The starting design was an antibody Fv directed at a bacterial DUF2019 domain-containing protein. Its structures and all changes in binding were predicted by computer, not measured in the lab.

Target sequence: MTIDEIKIAYRMHATAHGKATMTGDYKAANRSHDELVALVPVMRSFGEAGTAALRELTEDADEAVVCWSATHLLASDEGKALGALEPLARKPGPIGFNAKMVIQQWKKGELPLP

Starting design: VH: DVQLQESGPGLVKPSQSLSLTCSVTGYPITFFFGWNWIRQFPGNKLEWMGYISFYGDTDYNPSLKNRVSITRDTSKNQFFLKLNSVTAEDTARYYCTRISGRNAYWGQGTLVTVSA VL: DIVMTQSQKFMSTSVGDRVSITCKASQNLDKYVAWYQQKPGQSPKLLIYSASNRHTGVPDRFTGSGSGTDFTLTINNMKSEDLADYFCQQLLENRDTFGAGTKLELK

Co-folded model of the target and the binder:
């Protein structure tokens, strides 16, 4: 896969996770979660190009894409990642809750990253 | 690694409530996945009872007719099953699970017998 | 509700045989089917996900095939340790439904 194909796949699965979460379709949410986790080692194999792809995704219009990409970016660029997560964490709803839990577990050193 | 373990009384009298705990280690129950209760009857039939999401939303098998509730304690990383008004037909091995597209984690299961 | 039908409750087999276990869905599932192995006293173990992908650590003698409504689990070169119950599960809709299981037995 090229880095552009990976970004497209990542955005698709993150969007699907966000939609599934909002509609209560937790089978689809759990599937999309696994697909996002599977993409992280592939993105990492591209080195800096993979990190740059995650940074770009943190500026997406879809808040689920921002939450997911910022989560996976934390280990590589904490400042950019927290800058994207903190505004989301103030919002009500499941995406804001995800962002809040990610920040809490990251600060404890307990966030399970792929 | 993610591990799930069921606990609770193994014997419950008819008309009482069955209460079980799922203790989860290795992954926060507040992180992105939904979690299930599934039971297996004598004769091996598997029945989904319901789930609780990472956000705390629940959904239940309509065949259980509002007898079932699932709750959680996020500070202990535990979620719970309550089944009201049990009969002998509720005798089963009860599992907590996290099932996703590529993975499935099952506890060891706990046998609950409903008998006078 | 999505009904998952395993028409064979029991299958007699011998070590070394090729065994095929079938599962039919009442609706199109695309590829959203899993297969499980369960031995006495144990919880179900995931063998196949997304109809055809082996879960980590599953021997390559286990293969999954099919899409839509008709799914098959095949065991090539059956071993005595493969004697177990086998279940299919749909993963499309929230209300999990499982096949009734197929038990492999020695002839």
């Amino acid at each position: 896969m090229t880095i552009d194909e990976i970004k497209i796949a990542y955005r698709m699965h993150a969007t699907a996770h966000g939609k599934a979460t909002m509609t209560g379709d937790y089978k689809a949410a759990n599937r999309s979660h696994d697909e996002l986790v599977a993409l992280v080692p592939v993105m990492r194999s591209f080195g800096e190009a993979g990190t740059a792809a995650l940074r770009e995704l943190t500026e997406d219009a879809d808040e689920a894409v921002v939450c997911w990409s910022a989560t996976h970016l934390l280990a590589s660029d904490e400042g950019k990642a927290l800058g994207a997560l903190e505004p989301l964490a103030r919002k009500p709803g499941p995406i804001g809750f995800n962002a809040k839990m990610v920040i809490q577990q990251w600060k404890k050193g307990e966030l399970p990253l792929p | 690694d993610v591990q799930l373990q069921e606990s609770g009384p193994g014997l419950v009298k008819p008309s009482q409530s069955l209460s079980l705990t799922c203790s989860v280690t290795g992954y926060p129950i507040t992180f992105f996945f939904g979690w299930n209760w599934i039971r297996q009857f004598p004769g091996n039939k598997l029945e989904w009872m319901g789930y609780i999401s990472f956000y705390g939303d629940t959904d239940y098998n309509p065949s259980l007719k509002n007898r079932v509730s699932i709750t959680r304690d996020t500070s202990k990383n535990q979620f719970f099953l309550k089944l009201n008004s049990v009969t002998a037909e509720d005798t089963a091995r009860y599992y907590c699970t996290r099932i996703s597209g590529r993975n499935a984690y099952w506890g060891q299961g706990t046998l609950v017998t409903v008998s006078a | 509700d999505i009904v998952m039908t395993q028409s064979q409750k029991f299958m007699s087999t011998s070590v070394g045989d090729r065994v095929s276990i079938t599962c039919k869905a009442s609706q199109n599932l695309d590829k959203y089917v899993a297969w499980y192995q369960q031995k006495p006293g144990q919880s179900p173990k995931l063998l196949i996900y997304s109809a055809s992908n082996r879960h980590t650590g599953v021997p390559d003698r286990f293969t999954g095939s099919g899409s839509g409504t008709d799914f098959t689990l095949t065991i090539n070169n059956m071993k005595s340790e493969d004697l177990a119950d086998y279940f299919c599960q749909q993963l499309l809709e929230n209300r999990d439904t499982f096949g009734a299981g197929t038990k492999l037995e020695l002839k």

Numbering runs sequentially along each chain. Antibody residues are marked VH or VL, and unmarked residues are the target's.

The Fv sat on a largely helical surface. CDR-H1 laid aromatic side chains against H33, W68, M101, V102, L111 and P112, while CDR-H2 covered P94 and F97. CDR-H3 met N30 and the acidic pair D34 and E35, and CDR-L3 gathered around K27. Each mutant was compared with its parent, the best design up to that point.

## Mutant 1: VL L91→D

With VL L91→D in CDR-L3, the modelled interface improved. The leucine had packed against K27. Aspartate kept that contact and the backbone hydrogen bond to R31, and added a salt bridge to K27. Charge pairing probably outweighed the loss of nearby backbone hydrogen bonds to that lysine. This mutant became the parent.

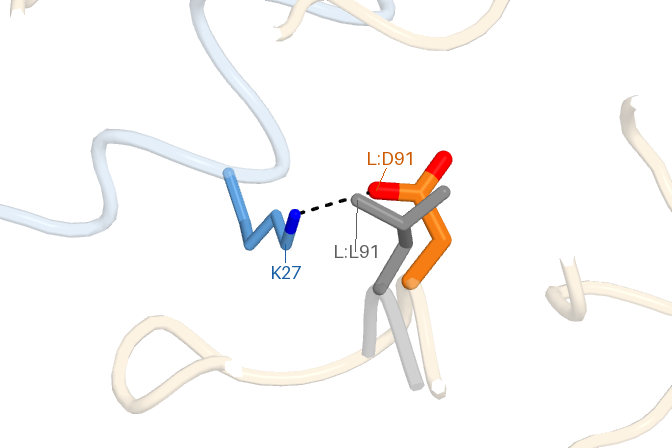
VL L91→D beside target K27, with the old side chain in gray, the new in orange and the target in blue. In every panel, a dashed line is a polar contact in that particular model; some don't hold up in repeat predictions, and the text doesn't count them.

## Mutant 2: VH F32→W, VL D96→N

The combination of VH F32→W and VL D96→N was predicted to bind more weakly. In CDR-H1, tryptophan retained the phenylalanine's contacts and also reached C67 and T71. In CDR-L3, asparagine replaced a salt bridge to K27 with hydrogen bonds to Y26 and K27. Either the lost charge or the bulkier ring could have been responsible.

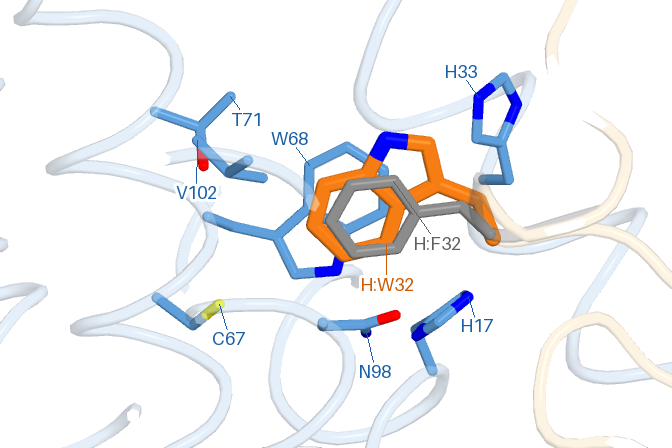
VH F32→W among target H17, H33, C67, W68, T71, N98 and V102.

## Mutant 3: VH F31→D

The modelled interface deteriorated sharply with VH F31→D. This CDR-H1 phenylalanine had rested on V102, L111 and P112, and the mutant could not be placed reliably on the target. A carboxylate was probably a poor match for that nonpolar patch.

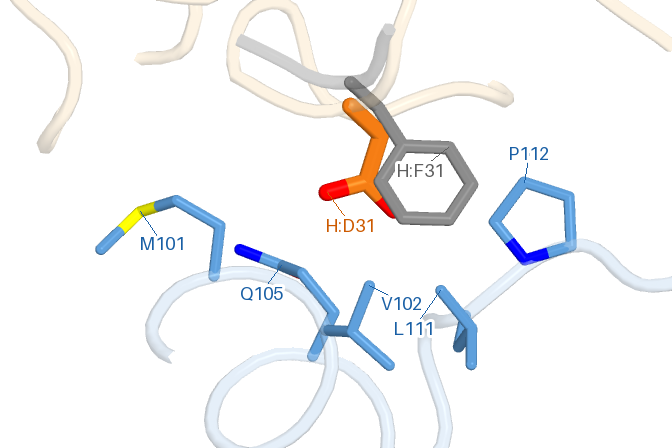
VH F31→D near target M101, V102, Q105, L111 and P112.

## Mutant 4: VH G34→K

VH G34→K, also in CDR-H1, was predicted to bind much more weakly. The glycine had hydrogen-bonded to N30 through its backbone. With lysine the binding mode became uncertain, perhaps because a positive charge had been brought close to K27.

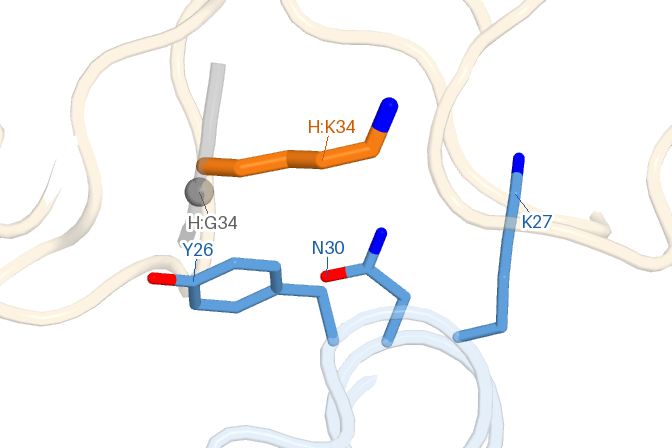
VH G34→K near target Y26, K27 and N30.

## Mutant 5: VH I99→D

Introducing VH I99→D into CDR-H3 made the modelled interface deteriorate severely. The isoleucine's backbone had bonded to N30, and no dependable complex emerged with aspartate. That contact alone did not explain the result, though the nonpolar side chain may have supported the loop.

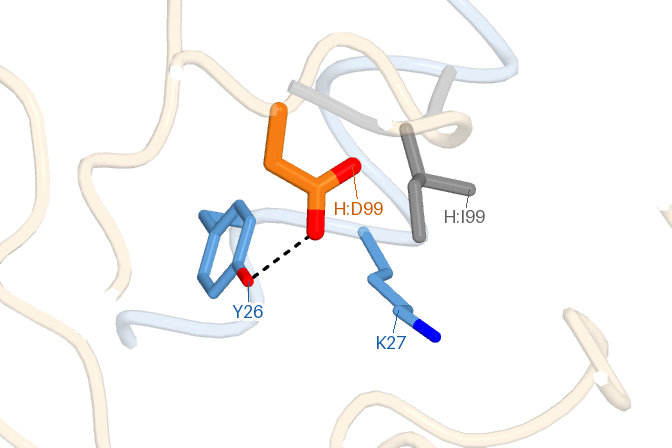
VH I99→D near target Y26 and K27.

## Mutant 6: VH F33→Y

VH F33→Y in CDR-H1 was predicted to bind more tightly. The ring still lay against N30 and H33, and the tyrosine added a hydrogen bond to D34. Offering a hydroxyl to that carboxylate plausibly accounted for the gain, and the change was carried forward.

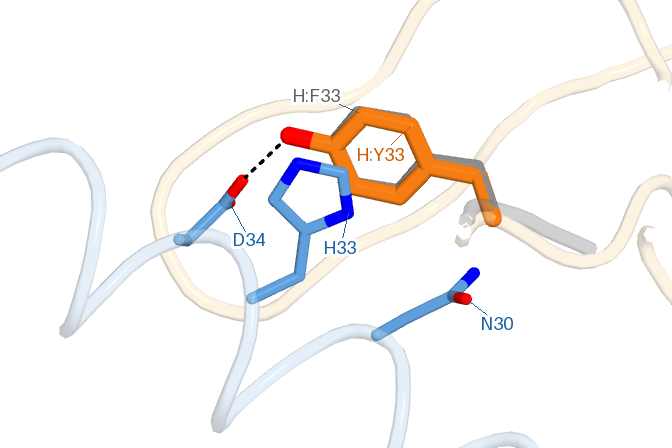
VH F33→Y with target N30, H33 and D34.

## Mutant 7: VH F32→T

After VH F32→T, the modelled interface deteriorated. Threonine still touched H33 and W68 but gave up the phenylalanine's contacts with H17, N98 and V102, including a backbone hydrogen bond to H17. It appeared too small to span this pocket.

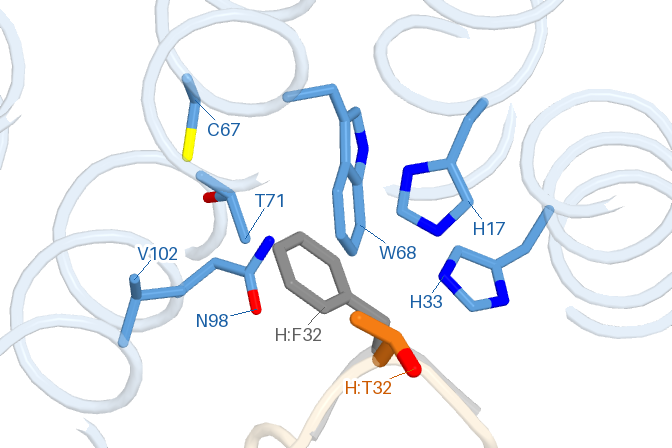
VH F32→T among target H17, H33, C67, W68, T71, N98 and V102.

## Mutant 8: VL D96→K

The charge reversal VL D96→K was predicted to bind far more weakly. Aspartate had hydrogen-bonded to Y26 and paired with K27, whereas lysine found no stable partner. The Fv shifted, and the salt bridge from VL D91 to K27 also broke, consistent with repulsion between the lysines.

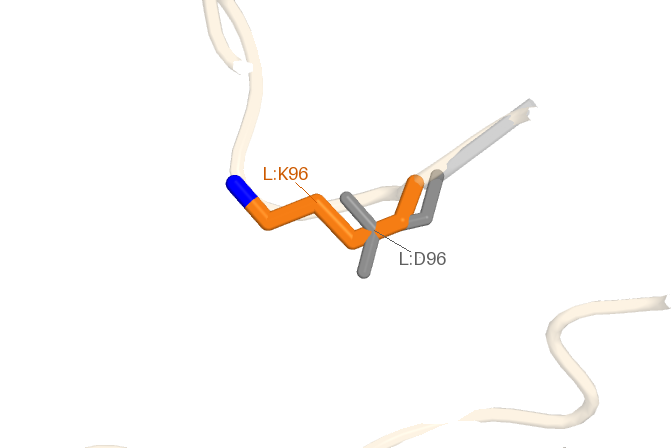
VL D96→K, with the parent superimposed on the mutant's pose and no target residue near enough to draw.

## Mutant 9: VH Y27→I, VL D91→S

Together, VH Y27→I and VL D91→S caused a large deterioration of the modelled interface. The CDR-H1 tyrosine had hydrogen-bonded to H33 and touched P112, and the aspartate had paired with K27. Isoleucine lacks the hydroxyl and serine the charge, but with no reliable binding mode their effects could not be separated.

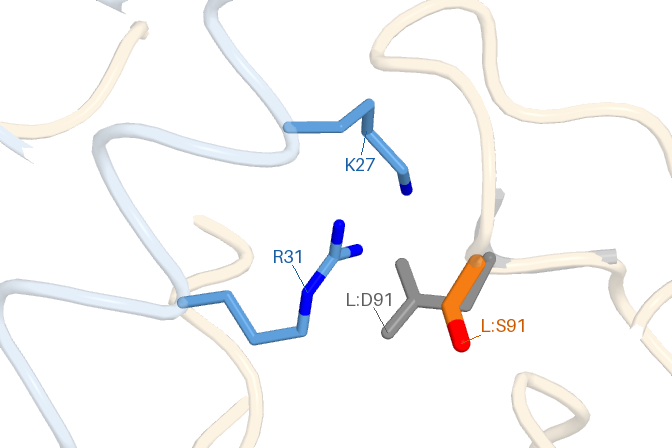
VL D91→S near target K27 and R31, with the mutant superimposed on the parent's pose.

## Mutant 10: VH Y33→S, VL L92→V

VH Y33→S with VL L92→V left the modelled interface essentially unchanged. Serine only grazed N30 and H33 and lost the hydrogen bond to D34, while VL position 92 in CDR-L3 stayed peripheral. VH R98 in CDR-H3 now bonded to H33 and formed a salt bridge with D34, which may have compensated. The parent was retained.

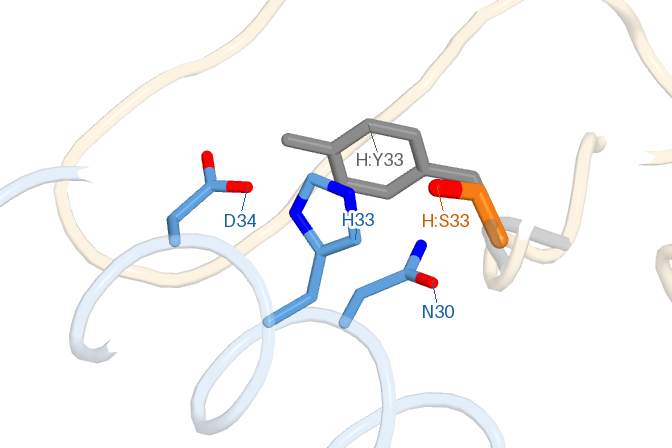
VH Y33→S with target N30, H33 and D34.

## Mutant 11: VH Y27→H, VH Y55→T

Weaker binding was predicted for VH Y27→H combined with VH Y55→T. Histidine stayed on P112 but made no hydrogen bond to H33. In CDR-H2, threonine reached only F97, where tyrosine had also covered G93 and P94. Either loss could have contributed.

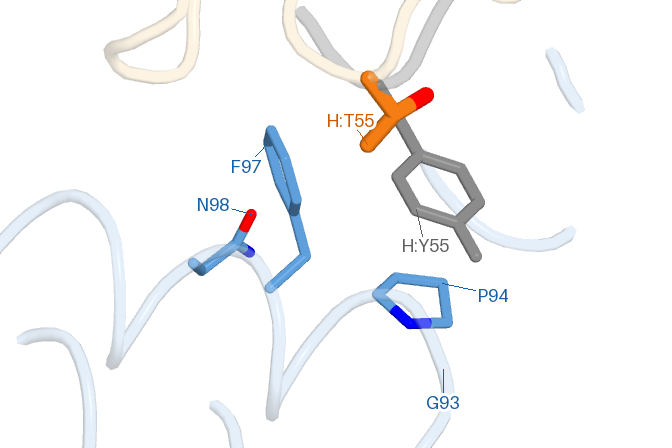
VH Y55→T near target G93, P94, F97 and N98.

## Mutant 12: VH Y27→M

With VH Y27→M alone, the modelled interface deteriorated. Methionine merely brushed P112 and lost the bond to H33, and VH Y51 released the backbone of G24. This suggested that the tyrosine's ring and hydroxyl were both useful.

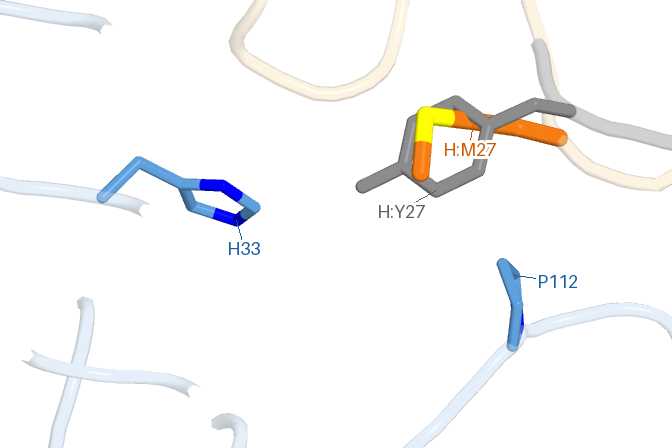
VH Y27→M with target H33 and P112.

## Mutant 13: VH R102→Q

VH R102→Q in CDR-H3 was predicted to bind more weakly. Glutamine preserved the contacts with D34, but the salt bridge to E35 became a hydrogen bond and the contact with A38 disappeared. This acidic patch seemed to prefer a long, positively charged partner.

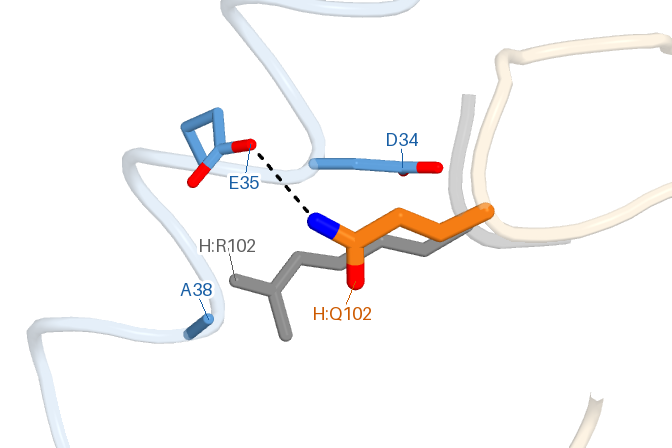
VH R102→Q with target D34, E35 and A38.

## Mutant 14: VH Y33→H, VH Y55→N

The modelled interface deteriorated greatly when VH Y33→H accompanied VH Y55→N. Histidine remained against N30 and H33 without bonding to D34, and asparagine kept F97 but left G93 and P94. Since mutant 10 had tolerated losing the D34 bond, the uncovered proline was a plausible, though unisolated, cause.

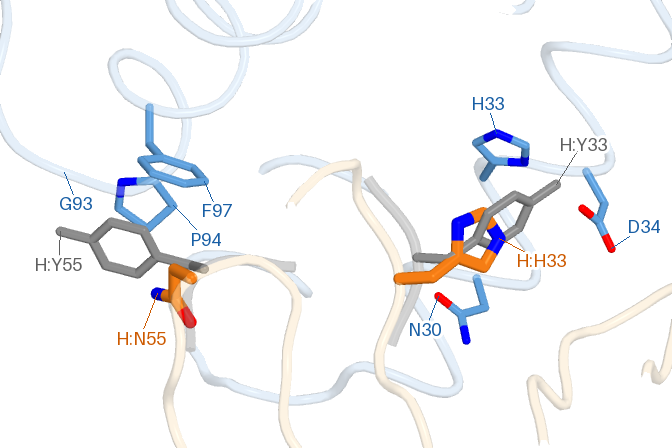
VH Y33→H and VH Y55→N with target N30, H33, D34, G93, P94 and F97.

## Mutant 15: VH G34→Y, VH Y55→F

Tighter binding was predicted for VH G34→Y with VH Y55→F. The new tyrosine kept the backbone bond to N30 and added packing against T21, Y26 and A29, so the earlier lysine had probably not suffered from size alone. Phenylalanine lost G93 but still covered P94 and F97. The added packing was the likelier benefit, although neither change was tested alone. Both entered the parent.

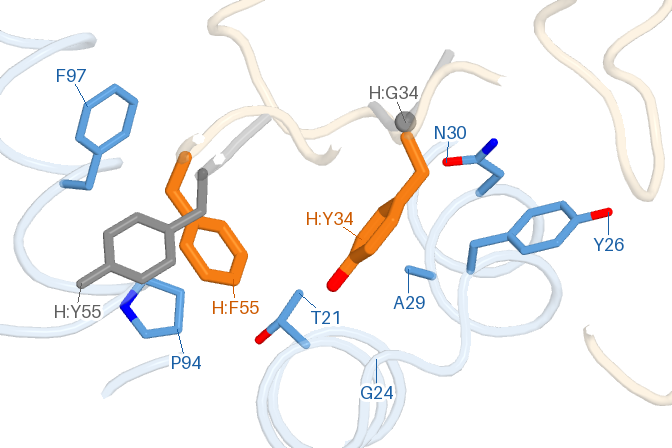
VH G34→Y and VH Y55→F with target T21, G24, Y26, A29, N30, P94 and F97.

## Mutant 16: VH Y33→T, VH F54→M

Pairing VH Y33→T with VH F54→M improved the modelled interface. Threonine touched H33 but lost N30 and D34. In CDR-H2, methionine only skimmed T21, F97 and N98, where phenylalanine had packed against these, H17 and P94. Small gains elsewhere, including VH F32 reaching C67 and VH P28 reaching Q105, did not clearly explain the improvement. Both changes were kept.

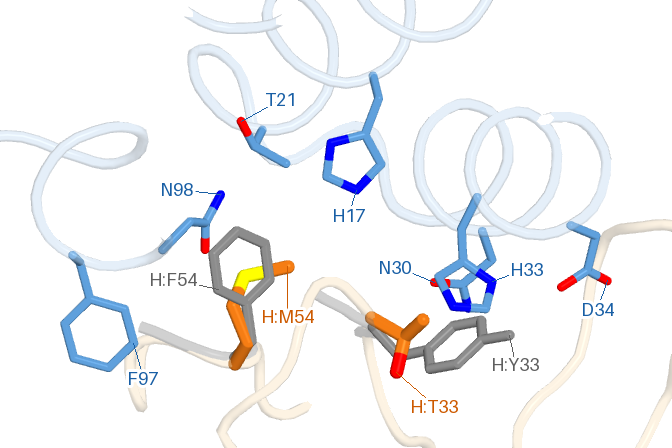
VH F54→M and VH Y33→T with target H17, T21, N30, H33, D34, F97 and N98.

## Overall design and target preferences

Mutant 16 was the best design overall, with a confidently modelled interface, and was predicted to bind much more tightly than the start. It carried VL L91→D and VH F33→T, G34→Y, F54→M and Y55→F.

Final design: VH: DVQLQESGPGLVKPSQSLSLTCSVTGYPITFFTYWNWIRQFPGNKLEWMGYISMFGDTDYNPSLKNRVSITRDTSKNQFFLKLNSVTAEDTARYYCTRISGRNAYWGQGTLVTVSA VL: DIVMTQSQKFMSTSVGDRVSITCKASQNLDKYVAWYQQKPGQSPKLLIYSASNRHTGVPDRFTGSGSGTDFTLTINNMKSEDLADYFCQQDLENRDTFGAGTKLELK

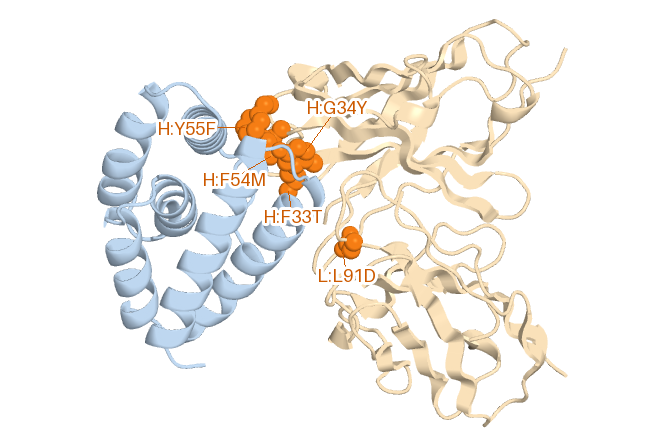
The final complex, with the target in pale blue, the Fv in pale orange and side chains differing from the start as orange spheres.

The predictions favored opposite charges at two sites: aspartates at VL 91 and 96 for K27, and arginine at VH 102 for E35. Elsewhere they favored aromatic side chains: tyrosine at VH 27 for H33 and P112, phenylalanine at VH 31 for the V102 and L111 patch, and phenylalanine at VH 32 for the W68 pocket. The best design also had tyrosine at VH 34 against Y26 and A29, and a ring at VH 55 over P94 and F97. VH 33 and 54 accepted nonaromatic residues, at least in combination.

The predictions argued against lysine near K27 at VH 34 or VL 96, aspartate at VH 31 or 99, and loss of the ring at VH 27 or 32. Small polar residues at VH 55 were also disfavored, although they were tested only alongside other changes.